The target was a bifunctional adenosylcobinamide kinase/adenosylcobinamide-phosphate guanylyltransferase from Bacillaceae.

Target sequence: MEKLMFYFITGGVRSGKSTYAETLATSLVKPLATIHYIATSVPYDEEMHKRVQLHQNQRQLQSQKYTTHEVPTDISSVFSSFAKGDVVLLDCLTTWLANELFTEKNSWTSLPYRKNVYQKIRATIKEVTKYPVTLIVVSNELFHDVPFSDKGTFYYQYLLGQIHQELIRFCTKAIVVEHGLPIVMKGGEND

Starting minibinder: RRRRRRRRRFFRLLVRLARALRAGDRDEARRVAAEIQRAYREADEEDREAMIFMFLNFGRLRRRL

The predicted pose of the binder on its target:
């Protein structure tokens, strides 16, 4: 019985992490299975446009089943579409957290609300790993370098740090992508 | 005491990795990454938590070098 794999991929802006994640998903998906691209960005932004172009290019080159799900916050809504051998590519955690935290005005100022957001994201990720799929989560490393200008930014960075630590603890492989070079930091081949 | 020494050694691996990446030395970067992976695999739970924290600060470390 094949063990379930969870890849956590980080890197800076324009590091090549999303391109690497797409390539990884293609290499891992089982024959005749589907790559589920979960886009957490809102429609019509520049990043979403680039993702659409990437999906079209991959479909032309590889004859691979590839389904895009535009789900800013309710990731669990697509779980019923998962099948054995599929790959789930979540792009990206940083946008997903922002969506959950800032969707309702002023709710983020509530500690119980912030705790609920953390638990929701944690629980959703763990639930995916109960399906017979490979999970790839893409995130950014921005939270260390931006001066905090307000409480919302502070809480966001604090929560993102907590989530990152939990996911690295839980994941099978942690990979940082720098200058297009993927570097496995946790979970080498002999693990 | 010994724990502090092990964590200091792990931090130096991250410094080596950051320098290798800045220099474009892909072979050294891969060698250091393998050492990082081994150190994490052999560490106890408390040291692993510290190592994860250091991972999360790698971007800051890289830019300061």
């Amino acid at each position: 019985m094949e063990k379930l794999m969870f890849y956590f991929i980080t890197g800076g802006v324009r590091s090549g992490k999303s391109t690497y994640a797409e390539t990884l998903a293609t290499s891992l998906v089982k024959p005749l299975a589907t790559i589920h691209y979960i886009a957490t960005s809102v429609p019509y932004d520049e990043e979403m446009h680039k993702r659409v172009q990437l999906h079209q290019n991959q479909r032309q080159l590889q004859s691979q089943k590839y389904t895009t799900h535009e789900v800013p916050t309710d990731i669990s809504s697509v779980f019923s579409s998962f099948a054995k051998g599929d790959v789930v590519l979540l792009d990206c955690l940083t946008t997903w957290l922002a969506n959950e935290l800032f969707t309702e005005k002023n709710s983020w100022t509530s500690l119980p609300y912030r705790k609920n957001v953390y638990q929701k994201i944690r629980a959703t990720i763990k639930e995916v790993t109960k399906y017979p799929v490979t999970l790839i989560v893409v995130s950014n490393e921005l939270f260390h370098d931006v001066p905090f200008s307000d409480k919302g930014t502070f809480y966001y960075q604090y929560l993102l740090g907590q989530i990152h630590q939990e996911l690295i603890r839980f994941c099978t492989k942690a990979i940082v992508v720098e200058h297009g070079l993927p570097i496995v930091m946790k979970g080498g081949e002999n693990d | 005491r010994r724990r502090r020494r092990r964590r200091r050694r792990f931090f130096r691996l991250l410094v080596r990795l950051a320098r290798a990446l800045r220099a474009g030395d892909r072979d050294e970067a891969r060698r250091v990454a393998a050492e990082i992976q081994r150190a994490y695999r052999e560490a106890d739970e408390e040291d692993r938590e510290a190592m994860i924290f250091m991972f999360l600060n790698f971007g800051r470390l890289r830019r300061r070098l």

All structures and binding effects described here were predicted by a model, not measured in experiments.

## Round 1: I52→F and R63→E

Together, I52→F and R63→E in binder helix 3 were predicted to stabilize the complex, and both were kept. I52 had touched the target's Q165, I168 and R169; the larger F52 reached a mostly nonpolar patch of T10, I168, A174, V176 and M185. Position 63 lost its salt bridge to target D145 and only grazed H144.

The binder also shifted: its L17 and L21 left target I183, L17 left M185, A33 met I183, and L21 and R26 reached H179. The ring's fit plausibly helped, but neither edit was tested alone.

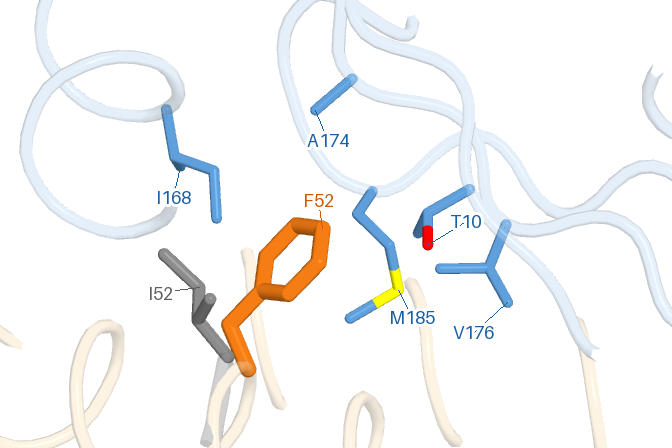
I52→F, with the old side chain in gray, the new in orange, and target T10, I168, A174, V176 and M185 in blue. Each close-up shows one of several predicted models, with close polar atoms joined by dashes; a bond that most other predictions lack is treated as absent in the text.

## Round 2: F52→L and R60→A

With F52→L and R60→A in helix 3, the variant was predicted to bind more weakly than the best design so far and was dropped. Leucine kept target I168 and reached K186 but lost the rest of the ring's patch. Alanine gave up arginine's contact with target H144, only brushing L142 and F143. Either loss could have mattered.

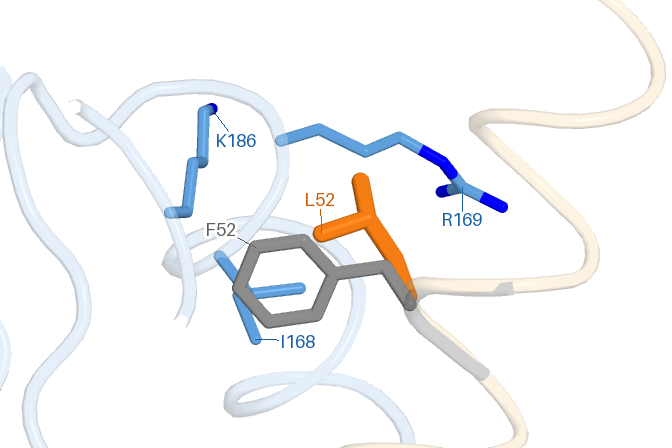
F52→L beside target I168, R169 and K186.

## Round 3: Q37→N

Q37→N in helix 2 was predicted to destabilize the complex greatly, so Q37 stayed. Glutamine had rested against target I183 and hydrogen-bonded to the backbone of V184. The variant could not be placed reliably; its amide, on a side chain one carbon shorter, probably fell short of that strand.

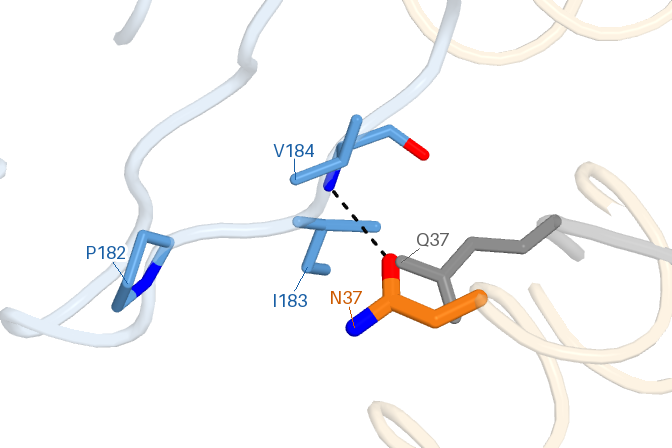
Q37→N near target P182, I183 and V184.

## Round 4: E49→D

The helix 3 edit E49→D gave a design predicted to bind more tightly, and it was carried forward. E49 had touched target Q165, made a backbone hydrogen bond to it and formed a salt bridge with R169. The shorter aspartate retained only the packing against Q165, so the contacts did not explain the gain.

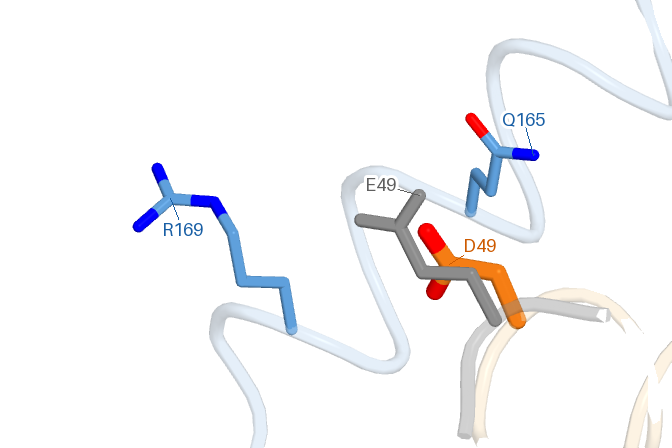
E49→D with target Q165 and R169.

## Round 5: F52→Y

Much weaker binding was predicted for F52→Y in helix 3, and the edit was rejected. Phenylalanine had nestled among target I168, A174, V176 and M185, whereas the variant had no dependable bound arrangement. Tyrosine's added hydroxyl may have been costly to bury among these nonpolar side chains.

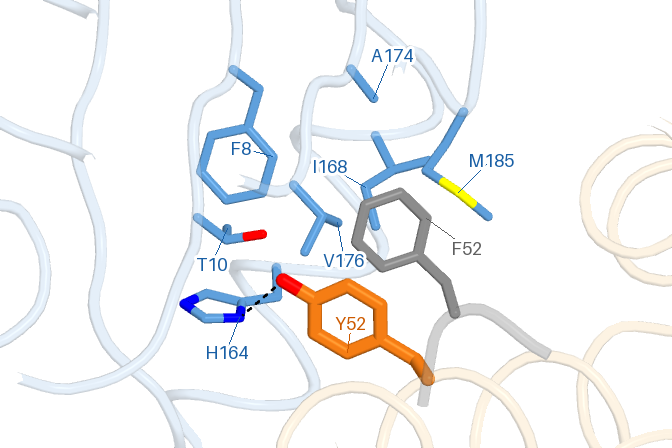
F52→Y among target residues including I168, A174, V176 and M185.

## Round 6: F58→Y and R60→H

Pairing F58→Y with R60→H in helix 3 was predicted to destabilize the complex severely, and neither was kept. F58 had lain against target E178, while R60 had touched H144 and hydrogen-bonded to the backbone of target F143 and H144. The variant's placement was uncertain. Histidine may have lacked arginine's reach, though the new hydroxyl could also have interfered.

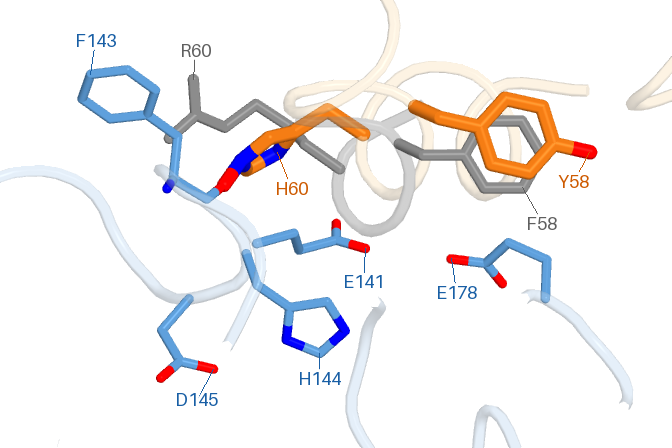
R60→H and F58→Y with target E141, F143, H144, D145 and E178.

## Round 7: F55→M

The variant carrying F55→M in helix 3 was predicted to bind far more weakly and was discarded. F55 had covered target V176, I183 and M185. Methionine lost I183, although binder Q37 gained packing against V184. A flexible chain apparently covered these strands less well than a broad ring.

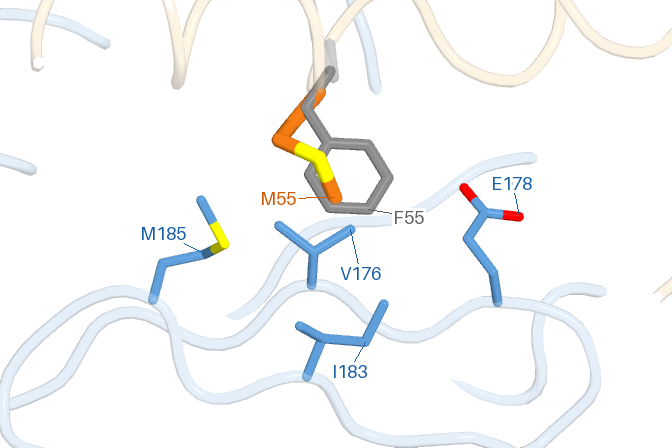
F55→M facing target V176, E178, I183 and M185.

## Round 8: L56→H

L56→H in helix 3 was predicted to destabilize the complex sharply, so leucine remained. It had sat against target T10 and H164, and no trustworthy arrangement emerged with histidine. A polar ring may have been a poor match for a space that suited a compact, nonpolar side chain.

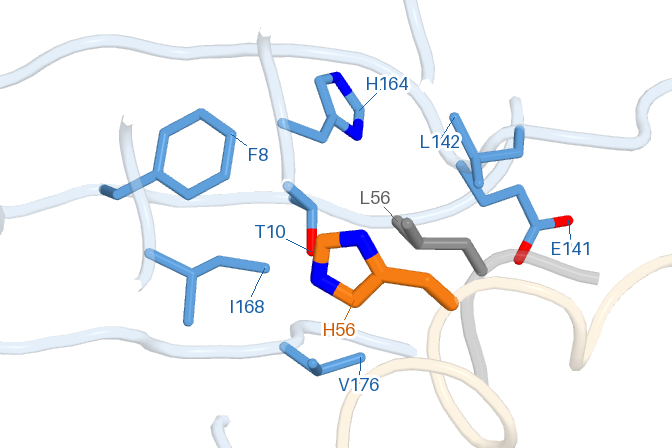
L56→H amid target residues including T10, H164 and I168.

## Round 9: A33→Y

For A33→Y in helix 2, the prediction was much weaker binding, and alanine was retained. Its methyl group had touched target I183, suggesting that the helix ran close to the strand. The variant's contacts could not be established, but there was probably too little room for tyrosine.

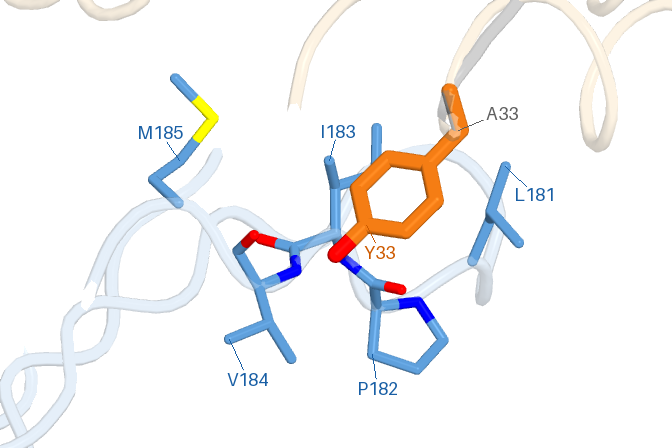
A33→Y laid onto the earlier design's pose, beside target L181 through M185.

## Round 10: F55→L

A large destabilization of the complex was predicted for F55→L in helix 3, which was not adopted. The ring had spanned target V176, I183 and M185; with leucine, the binder found no convincing position. Taken with the methionine result, this suggested that the site needed aromatic size and shape as well as hydrophobicity.

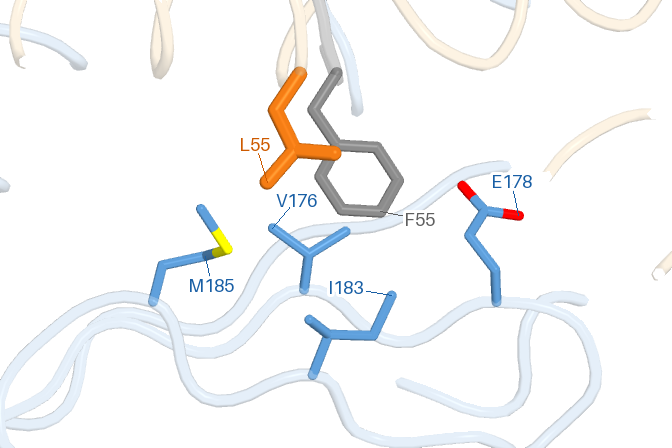
F55→L near target V176, E178, I183 and M185.

## Round 11: F58→N and R60→M

With F58→N and R60→M in helix 3, the design was predicted to bind far more weakly and was set aside. The edits removed the ring beside target E178 and the guanidinium group that could donate hydrogen bonds to the backbone of target F143 and H144. No reliable complex emerged, and the two effects could not be separated.

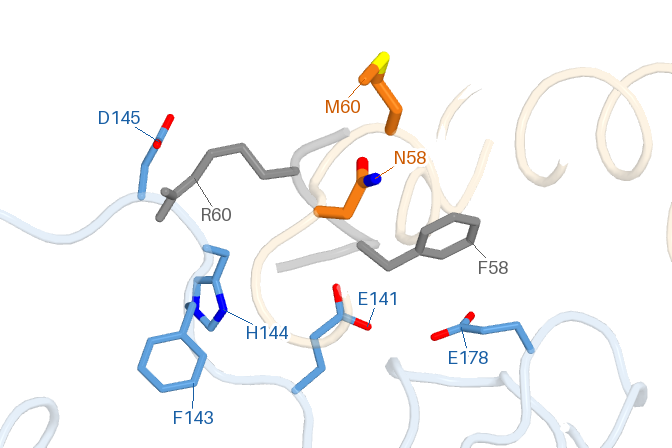
R60→M and F58→N laid onto the earlier design's pose, near target residues including F143, H144 and E178.

## Round 12: R26→M and A34→R

In helix 2, R26→M and A34→R were predicted to stabilize the complex, and both entered the best design so far. Position 26 traded a hydrogen bond to the backbone of target H179 for nonpolar contact with L181. Position 34 had no lasting target contact before or after. Methionine was thus the likelier contributor, although it was never tested alone.

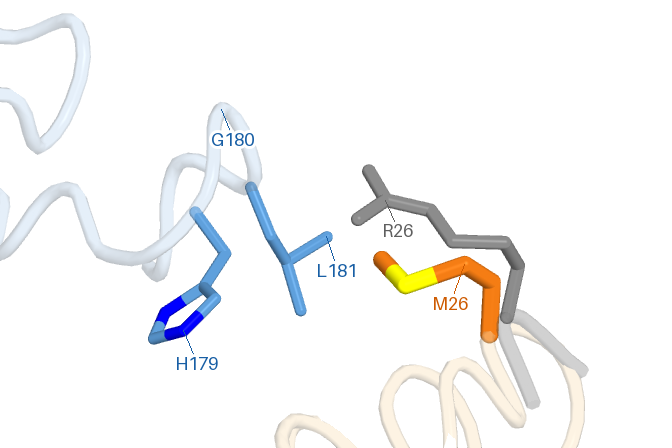
R26→M beside target H179, G180 and L181.

## Round 13: R62→E

Tighter binding was predicted after the charge reversal R62→E in helix 3, and it was kept. Arginine had leaned against target H179, whereas glutamate formed a hydrogen bond with it. That bond may have outweighed the repulsion expected from the target's nearby E178.

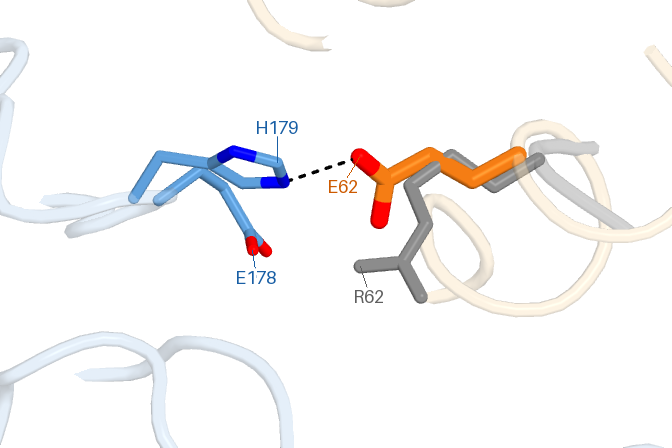
R62→E with target E178 and H179.

## Round 14: R30→K

R30→K in helix 2 left the predicted stability of the complex essentially unchanged, so R30 stayed. Lysine settled against target L181, which arginine had only skimmed, and binder R60 gained contact with target F143. The edit preserved the charge, and the added contacts brought no clear benefit.

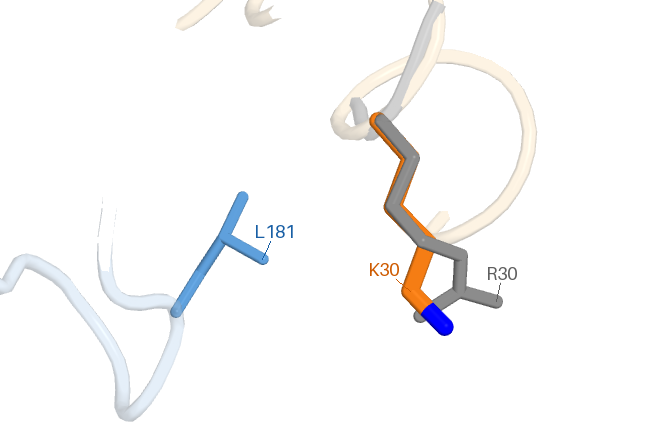
R30→K next to target L181.

## Round 15: Y40→E and R60→A

Combining Y40→E in helix 2 with R60→A in helix 3 was predicted to destabilize the complex greatly, and both were dropped. Y40 had rested on target M185 and R60 on target H144; the variant's position was unresolved. A carboxylate would be a poor partner for methionine, but truncating R60 may also have contributed.

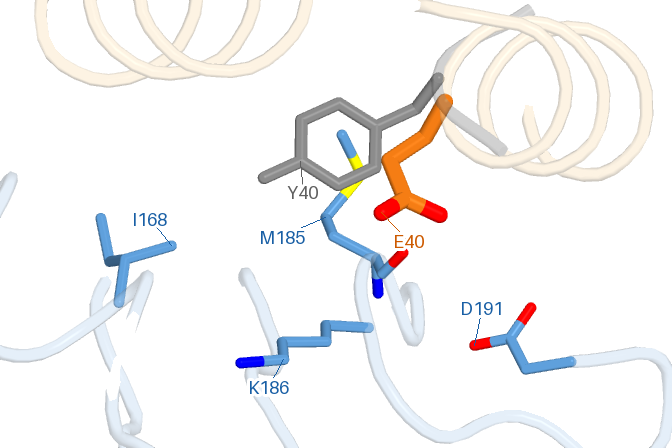
Y40→E laid onto the earlier design's pose, with target I168, M185, K186 and D191.

## Round 16: L56→Y and N57→H

The helix 3 edits L56→Y and N57→H were predicted to make binding much weaker and were rejected. Tyrosine kept target H164, hydrogen-bonded to it and reached E141 and L142, but lost leucine's contact with T10. Position 57 lost a faint contact with target E141, and binder M26 left target L181. The bulkier ring may have disturbed the fit despite its new contacts, though an effect of H57 could not be excluded.

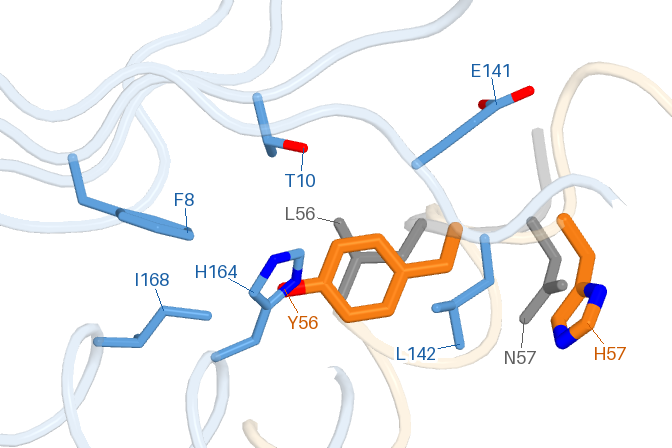
L56→Y and N57→H near target residues including T10, E141, L142 and H164.

## Round 17: R41→F

R41→F in helix 2 was predicted to destabilize the complex strongly, so arginine stayed. R41 had lain against target D191 in a salt bridge. Phenylalanine found no steady partner, although binder R60 gained contact with target F143. Losing the charge pair was the likely cause.

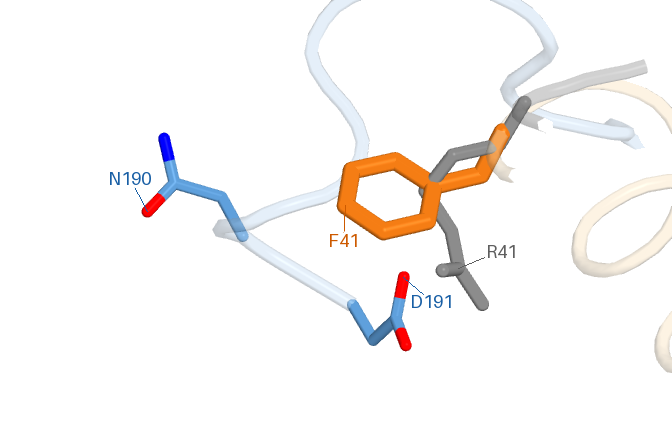
R41→F with target N190 and D191.

## The final design

The best design overall carried R26→M, A34→R, E49→D, I52→F, R62→E and R63→E. It was predicted to bind far more tightly than the starting minibinder, with a confidently modelled interface.

Final sequence: RRRRRRRRRFFRLLVRLARALRAGDMDEARRVAREIQRAYREADEEDRDAMFFMFLNFGRLEERL

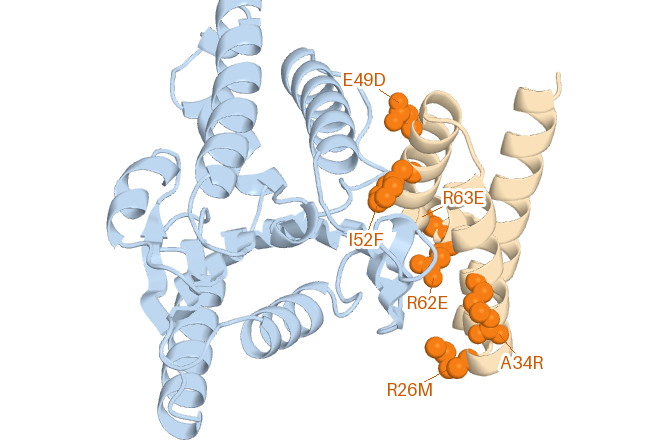
The final complex, with the target in pale blue, the binder in pale orange and side chains differing from the start as orange spheres.

The predictions favored a closely fitted nonpolar core against the target's strands and neighboring helix. On the binder, this meant phenylalanine at 52 and 55 over target V176 and M185, leucine at 56 against T10 and H164, and a small residue at 33 against I183. Binder M26, Y40 and F58 extended the packing, though the evidence for each came from paired edits.

Around that core, the predictions favored glutamine at binder position 37 for the backbone of target V184, arginine at 41 for D191, and glutamate at 62 for H179. Aspartate was preferred at 49, and in the final model it joined binder E45 in pairing with target R169. Binder R60, beside target H144, seemed worth keeping, although it was never edited alone.

The edits to avoid were those that replaced the core rings with aliphatic chains, put polar groups at 52 or 56, added bulk at 33, shortened the side chain at 37 or removed the positive charge at 41.